Scientist: The target is a DUF3291 domain-containing protein from Actinomycetes.

Target sequence: MDGFELAQVNVARLRAPLDDPAMRGFVDALEPVHRLAEASTGFVWRLATDGGHGVCVVDDADGPAFCNVSVWRDHPTLHAFVYRGDHGRLVRARARWFVATRQPSTALWWVRAGTRPTVGDALRRLQHLRDHGPEPRAFGVRRRFTPDGRPEHR

Starting minibinder sequence: MIEYAEKVKNASSIKDRYNALMDVFDNFSPKEVIEEGEEYLEKGEEGDREVLKLLIIEVMYLFLSMDEDTDESEELLEVLDELLEKEDQ

Predicted structure:
Amino acid sequence: MDGFELAQVNVARLRAPLDDPAMRGFVDALEPVHRLAEASTGFVWRLATDGGHGVCVVDDADGPAFCNVSVWRDHPTLHAFVYRGDHGRLVRARARWFVATRQPSTALWWVRAGTRPTVGDALRRLQHLRDHGPEPRAFGVRRRFTPDGRPEHR
Amino acid sequence: MIEYAEKVKNASSIKDRYNALMDVFDNFSPKEVIEEGEEYLEKGEEGDREVLKLLIIEVMYLFLSMDEDTDESEELLEVLDELLEKEDQ
């Protein structure tokens, strides 16, 4: 794994603009979650914007979507962060803030160490996963790949 | 199933816990974890039920955080809510 790091993107369609009072619970959770990630073993980097809440919102024909991009040392460290804290309460509350989707919301891919993906790069990886299913270029948690493109598990 | 759940509960490192969880994913679907877990929650010994409850919770959190919203996701959320209510008691 030397010389490679794991990138991830998560995209969730917002039910309302971030400034709407209905989104206050989500917005209030952002800073604590960012701090937890940044303090986690294996954290490398996350995309932050100058605007507002330190997150990226992309707006297309379907409305605004929250886009989270980060880089981690490997799968185990990313998954340890995802499972930490009161994650279950956040999962239960997600319907309050996000529109349901029938497609993958998260994609993973390997990058050379020091790479900082753009939003455009990340969205193309998520679209690739949605179009083709898991491949070395973009994959999910169940069908994983090594940096050299071989399956990790069946 | 109990053996897998115990490996997850007893893991001492991030890597060991991750590997134990991936062993569950490699051997069971989310639906299988729920169906076996519910059977043990009804019929098993108290110790076995507690270990399986923890595994079901961990597996459901991972699937719900990574999977698309589906009828299966809604089913998983209902089971998760029920398990967390019992834990609070």

Colleague: All structures and binding outcomes here are computed predictions, not assay measurements.

Scientist: What does E68D do? The binder's loop residue E68 only grazes target T101, R102, Q103 and P104.

Colleague: Predicted binding is essentially unchanged. Aspartate keeps the charge and brushes the same residues, so side-chain length seems to matter little here. The starting design remains the template, the best design so far, on which each variant is built.

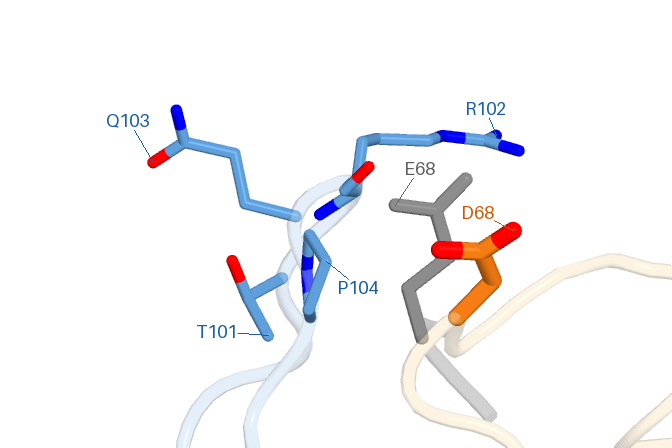
E68D beside target T101, R102, Q103 and P104, with the old side chain gray, the new one orange and target residues blue. These views use one predicted model apiece and draw its polar contacts as dashes; the description keeps to bonds found in a majority of the models.

Scientist: And L64E+L77K? L64 in helix 4 rests against target R94, while L77 in helix 5 lightly touches target V91 and R94.

Colleague: Predicted affinity is about the same, so the template stays. The pose shifts, and E64 hydrogen-bonds to target T106 and, backbone to backbone, to S105, while K77 finds no steady partner. Losses elsewhere, including binder D81's salt bridge to target R92, may offset the new bonds.

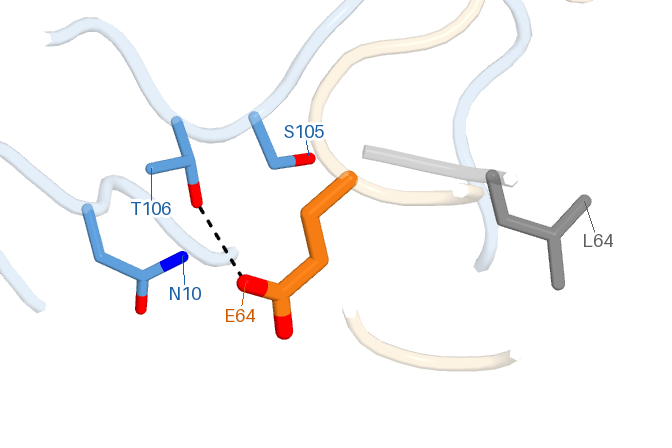
L64E near target N10, S105 and T106, with the old binder laid onto the new pose.

Scientist: E68G+D81E removes the loop side chain and lengthens the helix 5 acid that pairs with target R92. What follows?

Colleague: Neither a predicted gain nor a loss, and the template is retained. G68 skims the target's loop, and E81 lies against target R92 without the salt bridge, which suggests that bridge is dispensable in this pose.

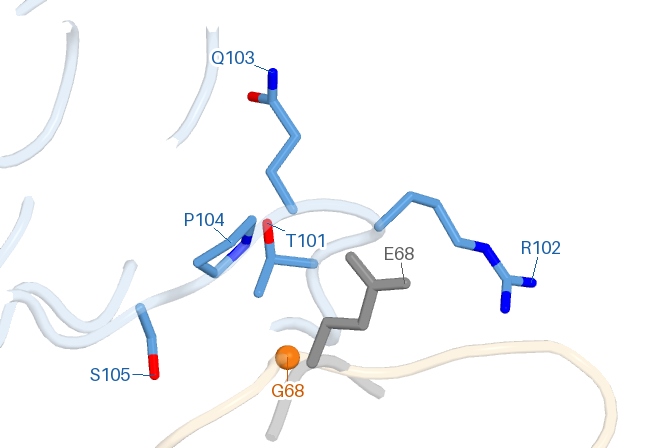
E68G beside target T101 through S105.

Scientist: What about F63N+D71E? F63 in helix 4 leans on target R142, and the binder's loop residue D71 just reaches target R102.

Colleague: Predicted binding holds level, and neither substitution is kept. Neither new residue has a steady target contact, and binder D69 loses a hydrogen bond to the backbone of target T101. The F63 ring apparently contributes little in this arrangement.

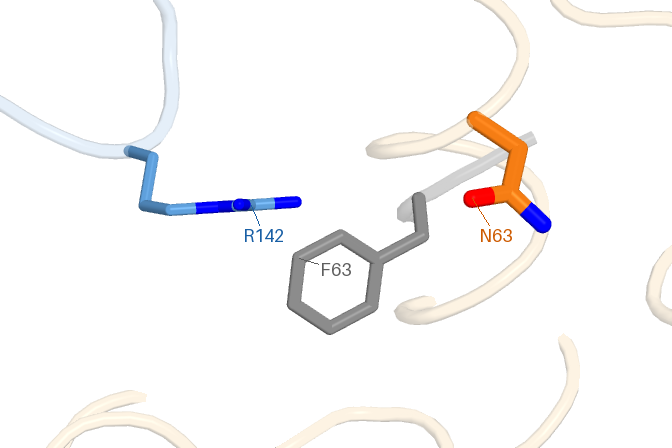
F63N beside target R142.

Scientist: L62 in helix 4 has only a glancing contact with target H79. How does L62I fare?

Colleague: It gives a predicted gain and becomes the template. The pose shifts, I62 settles against target R142, and binder L21, L54 and I57 meet target Y83 in place of binder Y61. Isoleucine branches closer to the backbone than leucine, and that shape may favor a better seating around the target's tyrosine.

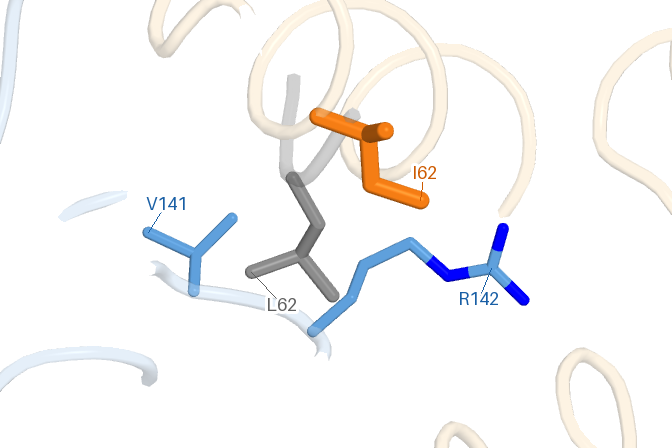
L62I near target V141 and R142, with the old binder laid onto the new pose.

Scientist: Take E58R+E78K+D88N. E58 in helix 4 hydrogen-bonds to target H79 and Y83, while E78 and D88 in helix 5 have no lasting target contact.

Colleague: Predicted binding is weaker, so the template stands. No reliable pose emerges, leaving the new contacts unknown. Arginine may disrupt the glutamate's hydrogen bonds, and all the substitutions make the binder more positive against an arginine-rich site, but none can be blamed individually.

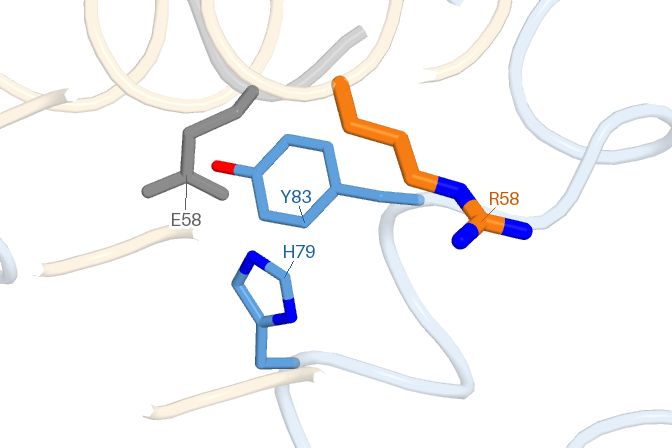
E58R with target H79 and Y83.

Scientist: What happens with D26W+D71E? D26 in helix 2 brushes target H153 and R154, and binder D71 now has no steady partner.

Colleague: This is a predicted loss, and the variant is dropped. Its pose is too uncertain to interpret. Since D71E appeared earlier in a neutral variant, replacing a small acid with bulky tryptophan is the likelier cause.

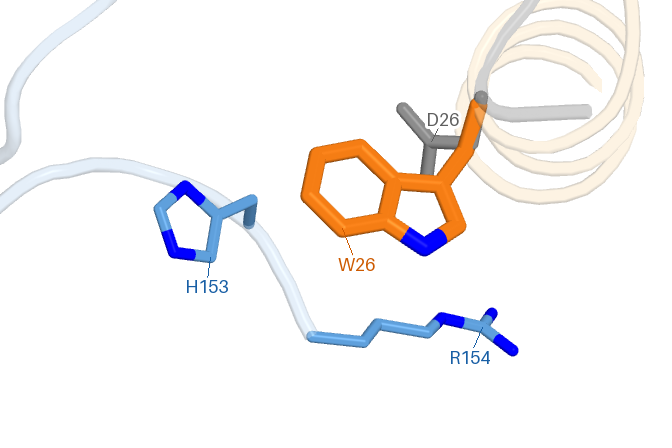
D26W with target H153 and R154.

Scientist: And S65A+M66F, in helix 4? S65 touches target V141 and shares a backbone hydrogen bond with target S105, while M66 rests on target P104.

Colleague: Predicted affinity is higher, and both substitutions enter the template. In a shifted pose, A65 meets target V91, and F66 nestles among target L78, H79, V82 and V141. Binder F25 also reaches target V141 and R142, and binder D26 forms a salt bridge with target R144. An aromatic ring filling a largely hydrophobic pocket is a plausible reason, though the substitutions aren't tested separately.

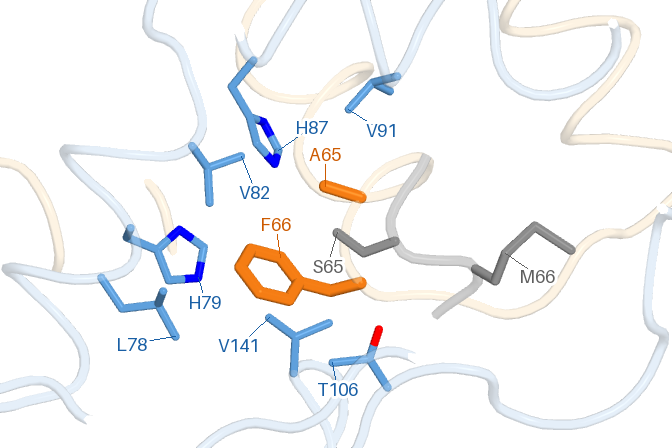
S65A+M66F among target L78, H79, V82, V91 and V141, with the old binder laid onto the new pose.

Scientist: E68K reverses the charge of the loop residue that now grazes target R102, Q103 and P104. What is the result?

Colleague: Predicted affinity is lower, so E68 stays. The lysine lies against target R94 and S105, bringing positive charges together. Repulsion from R94 would explain why lysine is costly where aspartate and glycine were tolerated.

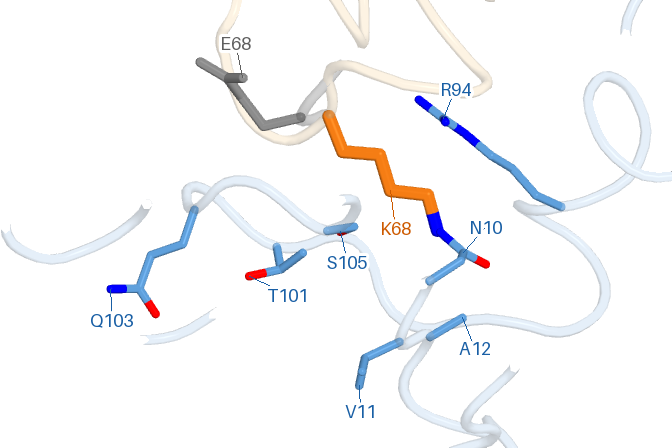
E68K near target R94, T101, Q103 and S105.

Scientist: F25 in helix 2 lies against target V141 and R142. What does F25V do?

Colleague: Predicted binding is stronger, making this the template. V25 keeps the contact with target R142, which binder P30 and F63 now also touch, and binder I62 reaches target V141. The smaller side chain may let its neighbors close in, outweighing the loss of binder D69's salt bridge to target R94.

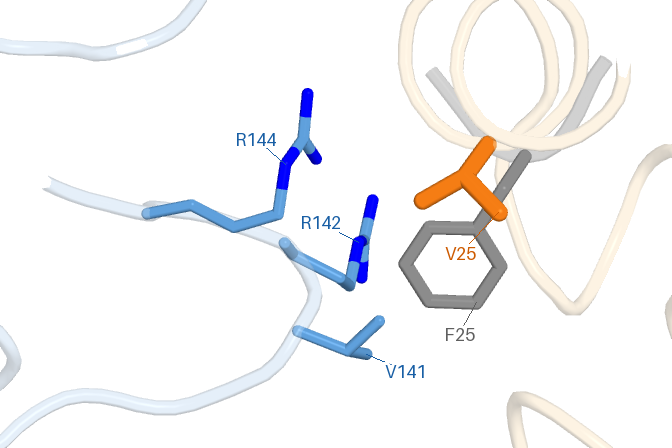
F25V beside target V141, R142 and R144.

Scientist: In this template, binder E68 rests on target P104. How does E68G do alone?

Colleague: Predicted affinity hardly moves, and the template keeps E68. G68 lightly touches target R94 and S105, while binder D69 gains hydrogen bonds to the backbone of target R102 and Q103. A more flexible loop may compensate for the missing side chain.

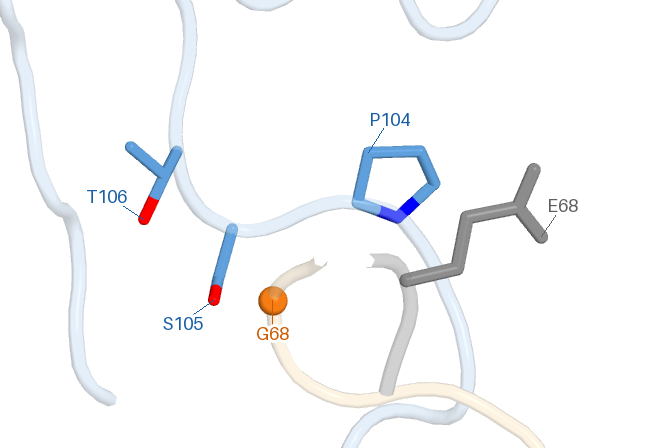
E68G near target P104, S105 and T106.

Scientist: Consider V8F+E58D+S73E. V8 in helix 1 has no steady target contact, E58 sits against target Y83, and S73 in helix 5 just brushes target R94.

Colleague: Together they bring a predicted gain, and all are carried forward. F8 still has no steady target contact, D58 stays against target Y83, and E73 forms a salt bridge with target R94. Binder R17, F63 and A65 also gain contacts with target Y83, V141 and V82, respectively. The new charge pair is an appealing explanation, but its share isn't isolated.

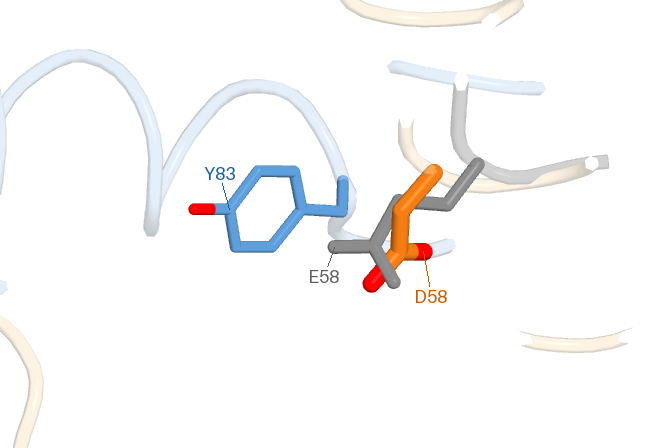
E58D beside target Y83.

Scientist: What of E38R+F63M? E38 in helix 3 makes no regular contact with the target, while F63 now covers target V141 and R142.

Colleague: Predicted binding weakens, and the template is unchanged. R38 finds no partner, M63 only skims target R142, and binder F66 loses its backbone hydrogen bond with target V141. The ring may matter more in this pose than when F63N was tolerated, although the added positive charge could also contribute.

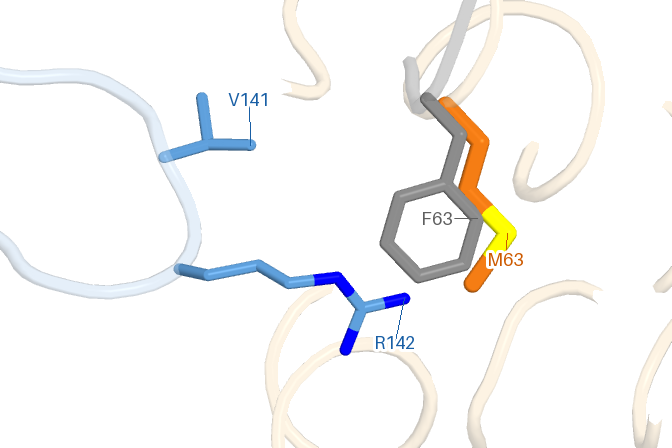
F63M beside target V141 and R142.

Scientist: Binder L64 touches target V91, and its backbone hydrogen-bonds to target R94. How about L64M?

Colleague: The result is a predicted loss, so leucine stays. Methionine keeps both interactions, but binder V25 and F63 lose touch with target V141, and binder D58 with target Y83. A subtle change in seating is possible, but the contacts at position 64 don't explain the outcome.

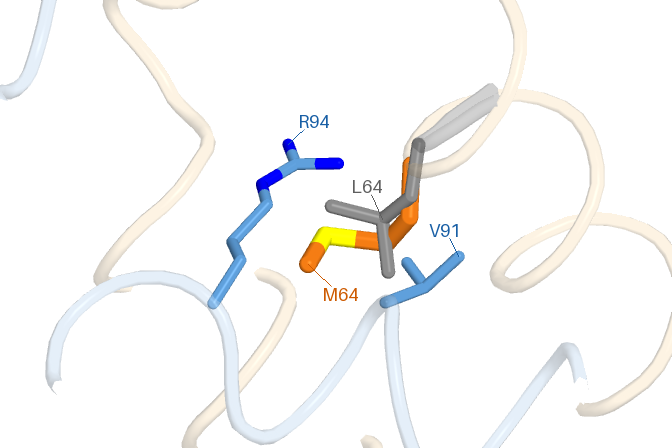
L64M beside target V91 and R94.

Scientist: And Y61M? That helix 4 tyrosine lies across target G88 and R92.

Colleague: Predicted binding is comparable, and the template keeps tyrosine. M61 holds those contacts and adds target V91, so an aromatic ring seems unnecessary. Binder V25 and D58 lose the same contacts as with L64M, which cautions against blaming those for that result.

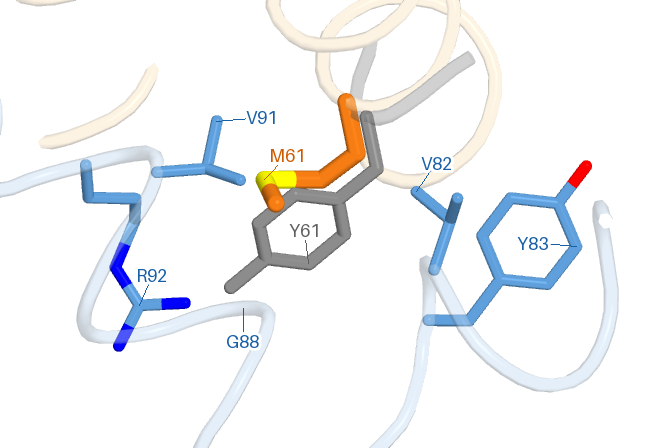
Y61M near target G88, V91 and R92.

Scientist: How does K15V+Y61W+E73R compare? K15 in helix 2 grazes target P76, Y61 rests on target G88 and R92, and E73 pairs with target R94.

Colleague: Predicted affinity is lower, and none is adopted. V15 sits against target P76, and W61 against target G88, V91 and R92. R73 puts a positive charge beside target R94, which also loses its hydrogen bond to binder L64's backbone. Trading a salt bridge for repulsion is a likely cause, echoing E68K, though the other substitutions may contribute.

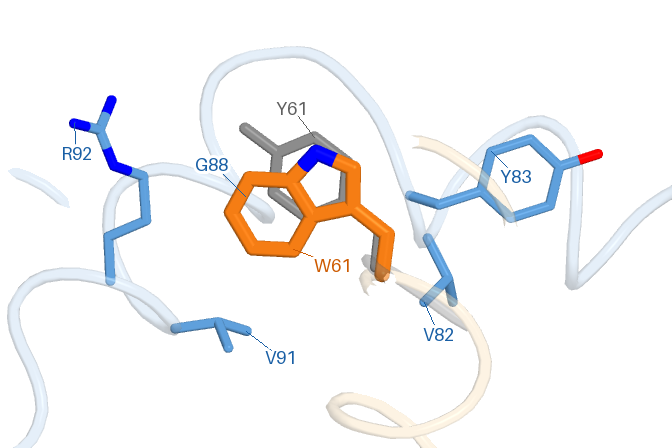
Y61W near target G88, V91 and R92.

Scientist: G44 sits in a binder loop with no steady target contact. What does G44A change?

Colleague: Predicted affinity is much the same, and the template stays. A44 makes no steady contact either, which probably explains the indifference. Some contacts lapse elsewhere, including binder F63 with target V141, without evident cost.

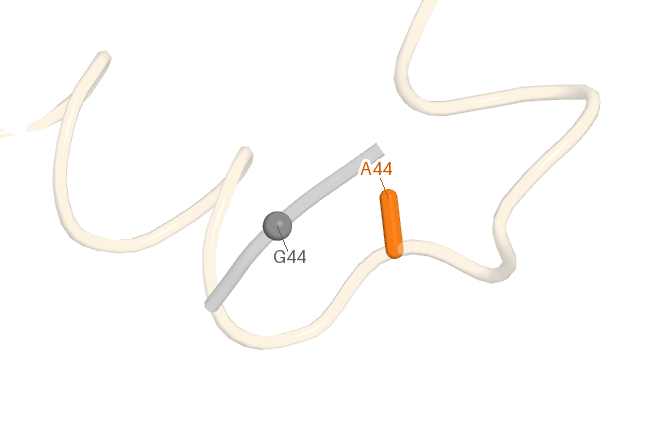
G44A, with the old binder laid onto the new pose and no target residue close enough to draw.

Scientist: Which design is best overall?

Colleague: The template carrying V8F+F25V+E58D+L62I+S65A+M66F+S73E. Its predicted binding is far stronger than the starting design's, and its interface is modelled with confidence.

Its sequence: MIEYAEKFKNASSIKDRYNALMDVVDNFSPKEVIEEGEEYLEKGEEGDREVLKLLIIDVMYIFLAFDEDTDEEEELLEVLDELLEKEDQ

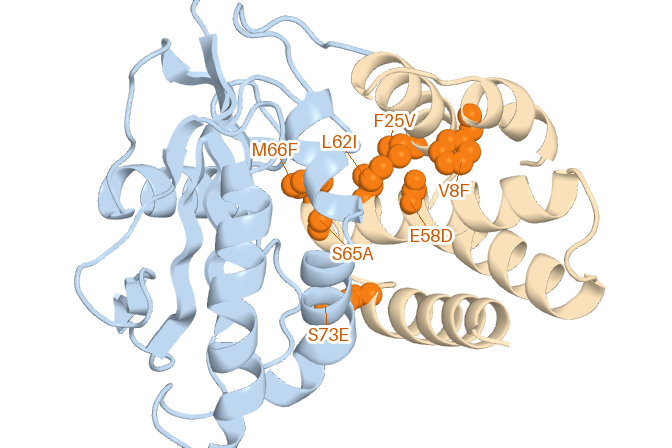
The whole final complex, with the target pale blue, the binder pale orange and side chains that differ from the start as orange spheres.

Scientist: So what does this target want from a binder?

Colleague: The predictions favor a hydrophobic center on helix 4. An aromatic F66, next to a small A65, sits among target L78, H79, V82, T106, L108 and V141. Branched I62 meets target H79, Y83 and V141, while F63 covers target V141 and R142. Leucine is preferred to methionine at binder position 64, whereas 61 accepts tyrosine or methionine. On helix 2, compact valine is favored over phenylalanine at 25. Binder I14, Y18, L21 and M22 line the target helix running from H75 through Y83, though no variant tests them.

Around that center, the predictions favor acids facing the target's arginines: binder E73 with R94, D26 with R144, and D67 and D69 with R142. Not every pair seems essential, since binder D81 gives up its bridge to target R92 in early variants without apparent cost. The clearest thing to avoid is positive charge near target R94, from binder position 68 and probably 73. Arginine at 58, tryptophan at 26 and methionine at 63 also look unfavorable, though each appears only alongside other substitutions.